# Reshaping a nanobody against a Comamonadaceae excisionase

The target was an excisionase from Comamonadaceae: MEPEWVLASKYQELTGVTPMAIHQRRKEGKWLDGTHCAVIGRRLYVNVKKADEWIKSQISKPRRAF

The starting nanobody, numbered sequentially along its chain: QVQLQESGGGLVQAGGSLRLSCTASGRDSIILISGWFRQAPGKEREFVATVSWITGSTDYADSVKGRFTISRDNAKNTVYLQMNSLKPEDTAVYYCAAVAVRLPNSSEDKTYWGQGTQVTVSS

Folding the sequences together gives this model.
Amino acid sequence: MEPEWVLASKYQELTGVTPMAIHQRRKEGKWLDGTHCAVIGRRLYVNVKKADEWIKSQISKPRRAF
Amino acid sequence: QVQLQESGGGLVQAGGSLRLSCTASGRDSIILISGWFRQAPGKEREFVATVSWITGSTDYADSVKGRFTISRDNAKNTVYLQMNSLKPEDTAVYYCAAVAVRLPNSSEDKTYWGQGTQVTVSS
Repeated sequence: MEPEWVLASKYQELTGVTPMAIHQRRKEGKWLDGTHCAVIGRRLYVNVKKADEWIKSQISKPRRAF
Repeated sequence: QVQLQESGGGLVQAGGSLRLSCTASGRDSIILISGWFRQAPGKEREFVATVSWITGSTDYADSVKGRFTISRDNAKNTVYLQMNSLKPEDTAVYYCAAVAVRLPNSSEDKTYWGQGTQVTVSS
């Protein structure tokens, strides 16, 4: 069973996405606490399944990709 | 930069099969999501299928479920679309897409597109 929640550092190891980028997504309202990410005990966690779903949705809404 | 190259398109009779390939090139990138989209003449580009390189999760448009299969080959940085039971309405230019992070220091992922490959299904 794949872990649903991982530390942001583990997510960076898997994907190359930095914790800074995750914080920016949170600040911009693109990723929501309790859905895509969570801060527990001052540590940032990422829900890998929800992150995947969000990334897939960004592809399906092309604006200036062409 | 990530470059995507599609291949495998062509002319096929209805009921036939084709396998599309999309090979990613470019140094120091991690692909997160790959997908296929298509555009028929006079229509908007529409979603066909995606696969996550992280989780392996796949998604399909309802119009292709059960007929198309997306898969990947990590060793070749290649994603495939196996298209079975093709119909004339599947005729379109098929585009490969990928969301990737460029290493060593990318603060944000980017979406890349291939140039497209024509699939024509004759009745």

Nothing here was measured: the structures were predicted, and each effect on binding is a computed judgment of the modelled interface.

## The CDRs around target T15 and T18

The first design combined L32I in CDR1 with V101I in CDR3, where the original side chains rested against target T15 and G16, respectively. Predicted binding was far weaker. The nanobody could no longer be placed reliably, so neither change could be singled out, and the starting sequence remained the current lead.

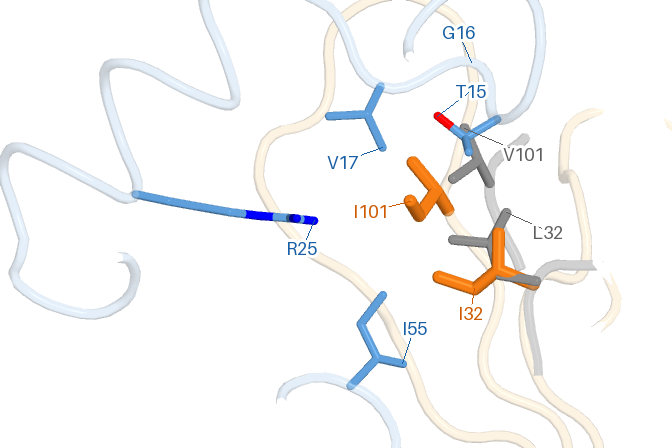
L32I and V101I near target T15 and G16, with old side chains gray, new ones orange and target residues blue. Here and below, any dashes link polar atoms that lie close in one sampled model; a bond that most other predictions lack is treated as absent in the text.

Next came T55N, S107N and E108V. Binder T55 had hydrogen-bonded to target D52, S107 had grazed target T18 and A21, and E108 had no steady partner. The design came out far behind in the prediction. Its placement was uncertain, leaving a disturbed bond to D52 as only a suspicion.

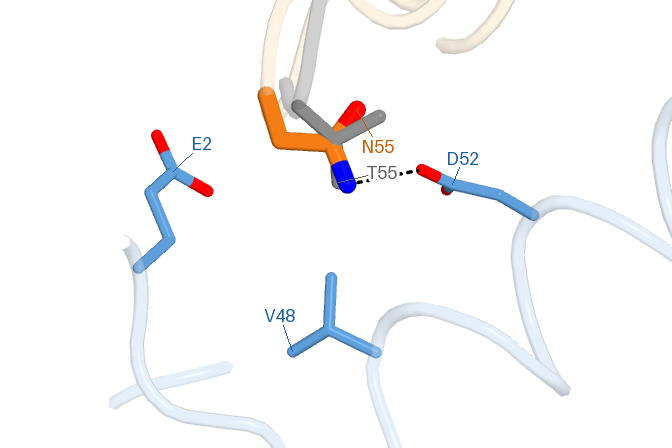
T55N beside target V48 and D52.

I54V, S107G and T111S altered a CDR2 residue lying against target T15 and CDR3 residues brushing target T18, A21 and I59. Predicted binding was essentially unchanged. The shorter V54 only skimmed T15 and binder W113 lost target F66, but G107 formed a backbone-to-backbone hydrogen bond with T18, so gains and losses may have cancelled.

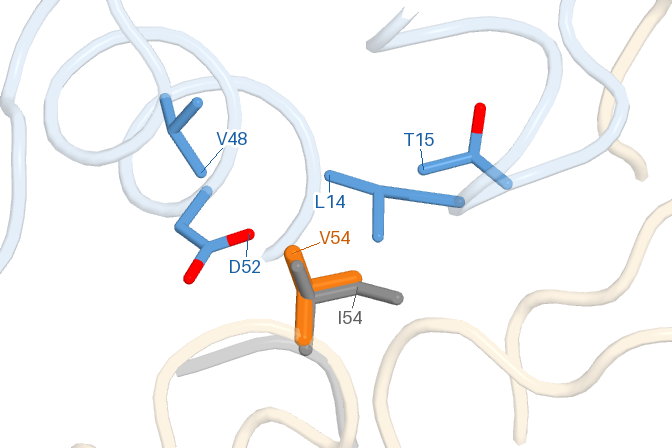
I54V among target L14, T15, V48 and D52.

S106G alone removed a CDR3 side chain in faint contact with target G16 and T18. It came out about level in the prediction. The glycine hydrogen-bonded to T18 through the main chains, a gain perhaps offset by a floppier loop. Neither glycine design was kept.

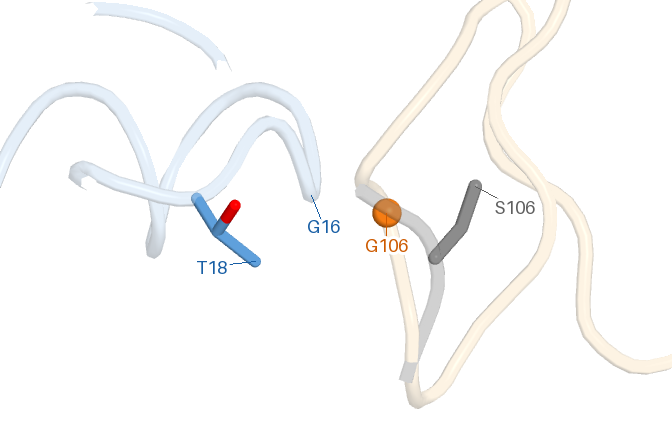
S106G next to target G16 and T18.

## The charged patches at target D52, K56 and R25

T50W and S52E changed CDR2, where T50 had leaned on target K56 and S52 had hydrogen-bonded to target D52. The pair was expected to hurt badly. No dependable complex emerged, but tryptophan could have crowded the lysine, and glutamate would have set a negative charge against the aspartate.

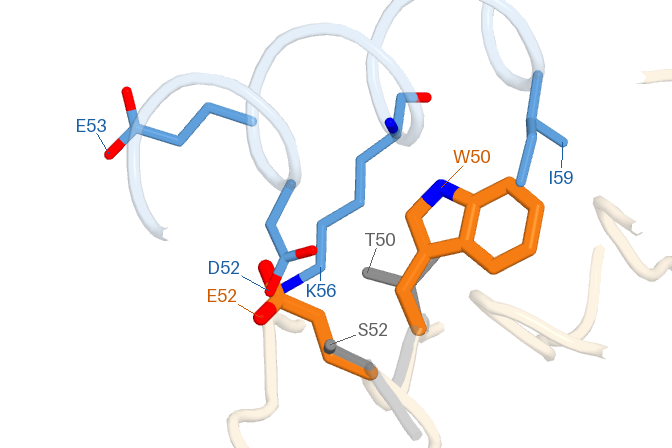
T50W and S52E, laid onto the earlier design's pose, near target D52 and K56.

S52Q replaced the same serine, this time alongside D109E, which lengthened the CDR3 residue salt-bridged to target R25. This design was predicted to bind far worse, with no trustworthy geometry. Both replacements for S52 were larger, suggesting limited room beside target D52, though neither was tested alone.

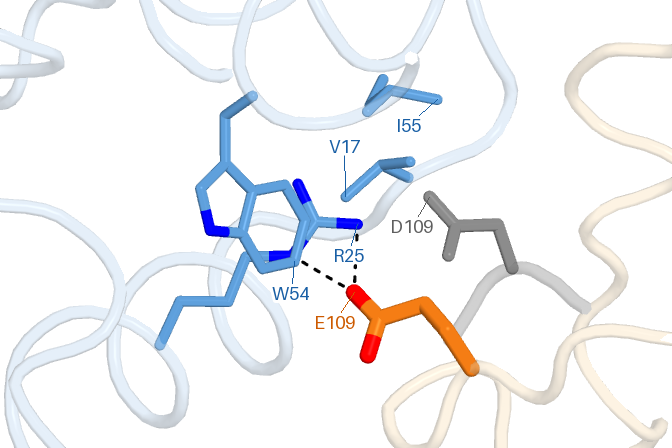
D109E with target V17, R25, W54 and I55.

Another design joined I54V, S106P and D109E, at positions that had respectively contacted target T15, grazed G16 and T18, and paired with R25. Predicted binding was reduced. The complex was too uncertain to read; a smaller residue at 54 or a proline constraining CDR3 might have contributed.

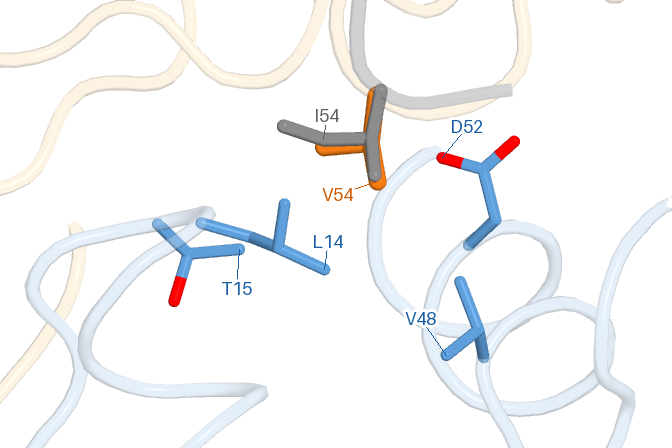
I54V facing target T15 and V48.

D109V by itself removed the charge that paired with target R25. The prediction showed little difference, and the change was not kept. The nanobody shifted, bringing V109 onto target W54 and Q58, I54 onto target L14, and T111 onto target I59 and the backbone of Q58. Meanwhile binder S57 lost its hydrogen bonds to target K56, and I33 lost target I59. New packing apparently compensated for the missing polar contacts.

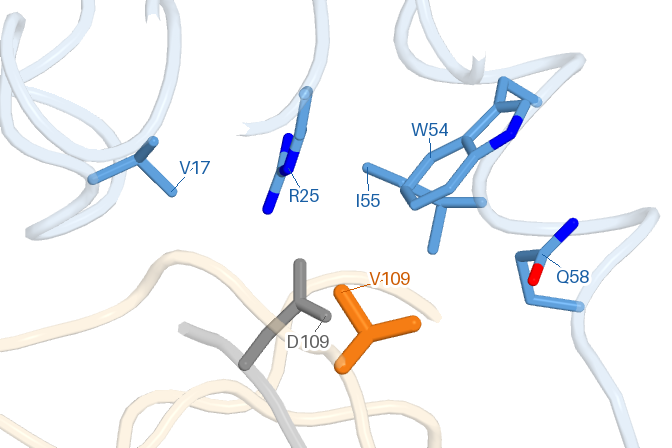
D109V near target R25, W54 and Q58.

T55K and T58D put charges where threonines had hydrogen-bonded to target D52 and lightly touched target K56. The design fell far behind in the prediction and had no reliable placement. The charges looked complementary on paper, but lysine may have been a poor substitute for a short, well-positioned hydroxyl.

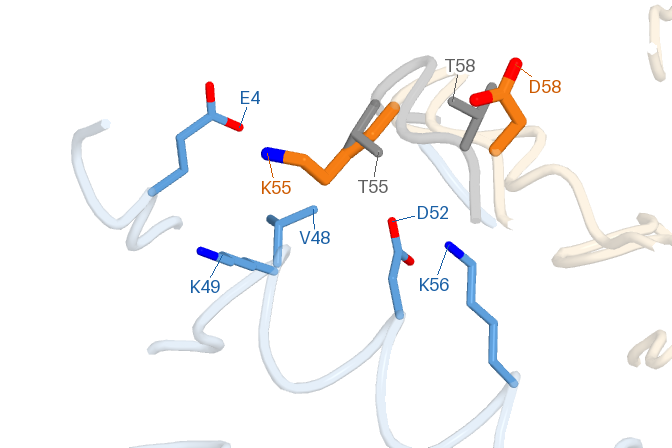
T55K and T58D beside target D52 and K56.

## The target's L14 to V17 stretch and the surrounding rim

V101T and D109E were made together in CDR3, where valine had lain against target G16 and aspartate had paired with target R25. Predicted binding improved, and this became the current lead. T101 hydrogen-bonded to the backbone of target T15, while E109 kept the salt bridge and reached target V17; binder W113 lost target F66. Threonine adds a hydroxyl to a valine-like shape and glutamate adds reach, so either or both could have helped.

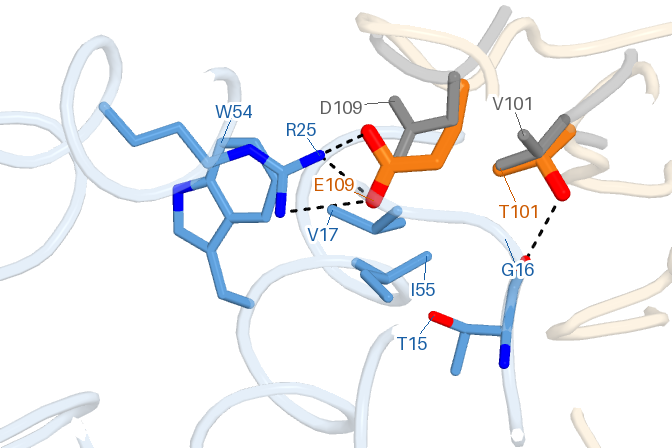
V101T and D109E with target T15, G16, V17 and R25.

On this background, I54V alone trimmed the side chain contacting target T15. It was predicted to bind worse. Valine settled against target V48 instead, suggesting that isoleucine's extra carbon mattered for reaching T15. Companion changes may have masked that cost in the earlier neutral design.

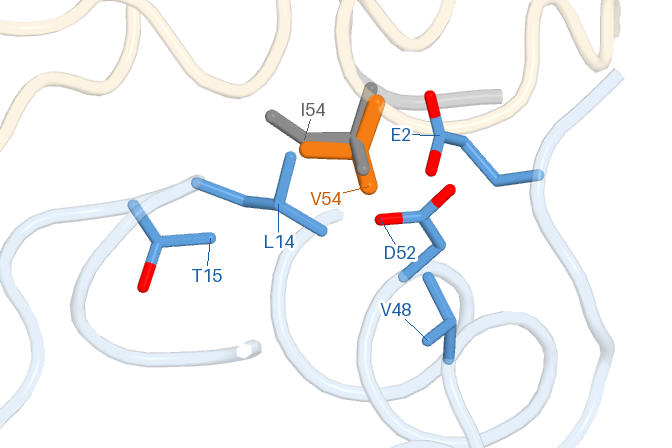
I54V alongside target L14, T15 and V48.

S29F and I31L in CDR1 came with K110D in CDR3, all at positions without a steady target contact. The design came out ahead in the prediction, and all three changes were carried forward. F29 and L31 still had no regular partner, D110 just grazed target R63, and E109 lost target V17. Replacing a positive charge with a negative one near an arginine may have helped, but the contacts explained little.

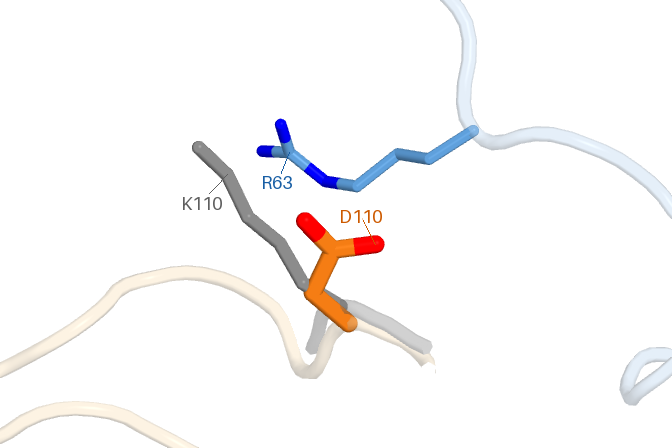
K110D near target R63.

S106R and S107V replaced serines that had only brushed the target, the first at G16 and the second at V17, T18 and A21. Predicted binding was weaker than for the current lead. V107 sat against A21, while R106 made only glancing contacts. Bulkier residues may have suited this turn poorly, though the contacts gave no clear cause.

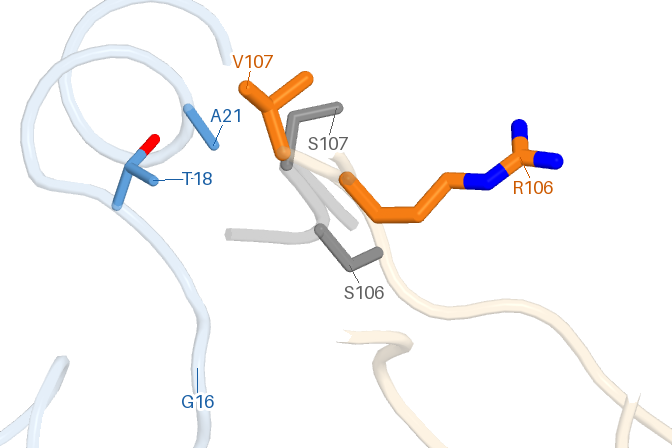
S106R and S107V by target G16, T18 and A21.

I30E and T55A changed a CDR1 residue resting on target T15 and the threonine bonded to target D52. Predicted binding dropped sharply, and no credible arrangement was found. Alanine cannot make that side-chain hydrogen bond. Every design replacing T55 had fared badly, which implicated its hydroxyl, although each carried other changes too.

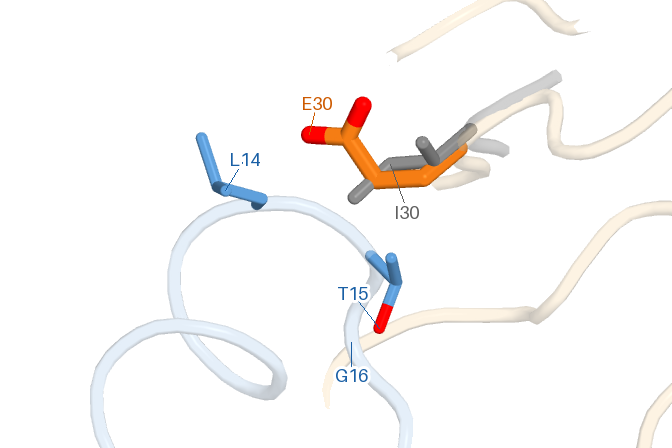
I30E near target L14, T15 and G16.

## CDR3 and CDR1 across target G16 and I55

R102L exchanged a CDR3 arginine that had no consistent contact with the target. The design was predicted to bind better and became the current lead. Leucine had no steady partner either, but binder E109 now lay against target I55. The effect was probably indirect, perhaps through the shape or charge of the loop.

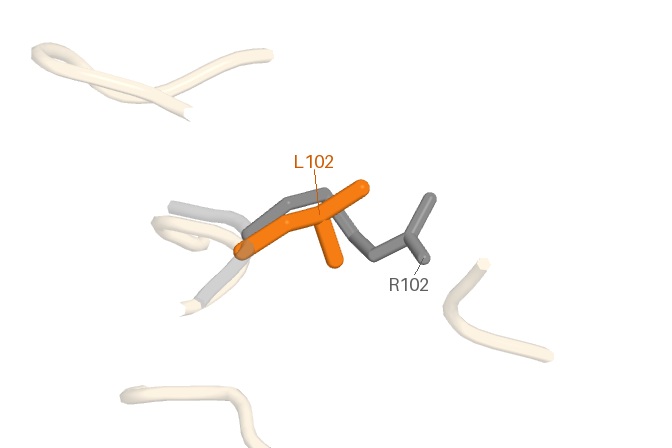
R102L, with no target residue close enough to be drawn.

I30R put a long, charged side chain where isoleucine had touched target T15. Predicted binding stayed about the same, and isoleucine was retained. Arginine kept the contact, plausibly using its aliphatic stem while leaving the charge in solvent.

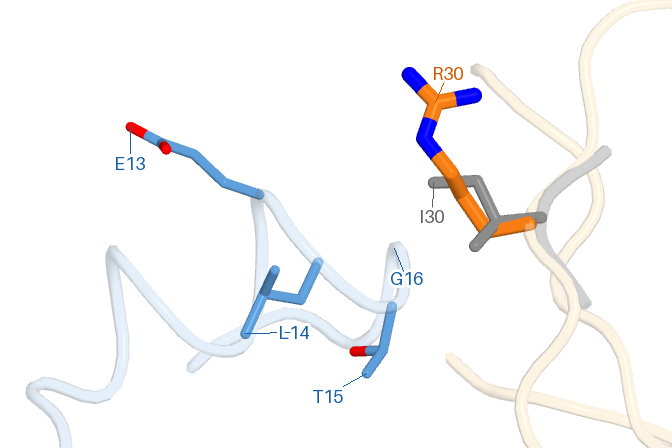
I30R beside target E13 and T15.

T101I replaced the threonine that hydrogen-bonded to the backbone of target T15 and rested on G16. The change was expected to hurt greatly. Isoleucine contacted target G16 and V17 but could not form the hydrogen bond. Contacts present in the current lead also vanished: binder S107's backbone bond and packing with target T18, and binder E108's salt bridge to target R25. Since valine had been tolerated here, extra bulk probably disturbed the loop, beyond the cost of losing the hydroxyl.

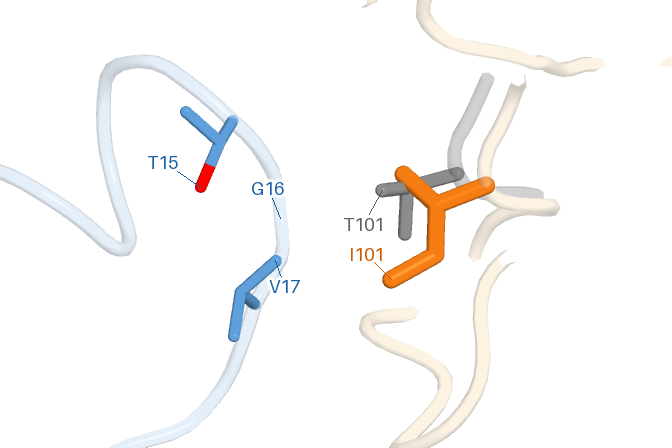
T101I against target T15, G16 and V17.

I33V shortened a CDR1 residue nestled against target D52, I55 and K56, while L103E put a charge on a CDR3 position skimming target G16. This design came out far behind in the prediction. V33 lost D52, and E103 had no steady contact. Although binder L32 gained target I55, E109 lost it, and the S107 backbone bond and E108 salt bridge disappeared. Either change could have unsettled CDR3.

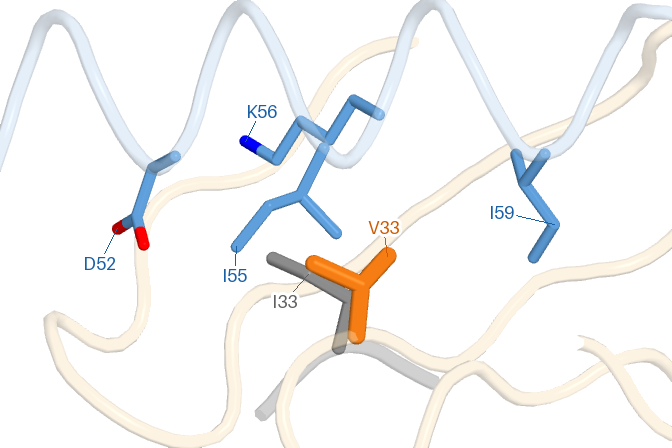
I33V with target D52, I55, K56 and I59.

## The whole interface

The best design overall carried S29F, I31L, V101T, R102L, D109E and K110D, and its predicted binding was far stronger than that of the start.

Its sequence: QVQLQESGGGLVQAGGSLRLSCTASGRDFILLISGWFRQAPGKEREFVATVSWITGSTDYADSVKGRFTISRDNAKNTVYLQMNSLKPEDTAVYYCAAVATLLPNSSEEDTYWGQGTQVTVSS

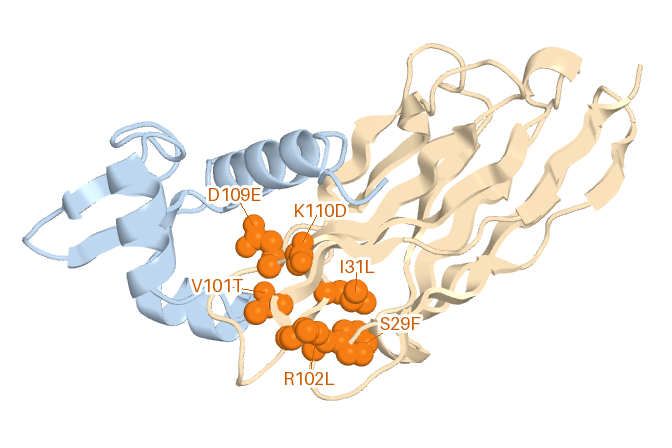
The final complex, with the target pale blue, the binder pale orange and side chains that differ from the start as orange spheres.

On the target helix bearing D52 and K56, the predictions favored keeping compact polar residues in CDR2: binder S52 and T55 for the aspartate, and T50, S57 and D59 for the lysine. Hydrophobic binder residues I33, F37, V99 and W113 covered target I55 and I59, though only I33 was ever varied. Around target T15, the favored binder kept L32 and a full-length isoleucine at 54, while position 30 accepted isoleucine or arginine.

In CDR3, the predictions favored threonine at 101 for the target backbone, small residues at 106 and 107 beside target T18, and leucine over arginine at 102. Glutamates at 108 and 109 served target R25, although an earlier design had traded the salt bridge at 109 for packing at no predicted cost.

The clearest things to avoid were isoleucine at 101 and valine at 54, each unfavorable in the prediction on its own. Enlarging binder T50 or S52, replacing T55, and pairing I33V with L103E also looked costly, but that evidence came only from combined changes.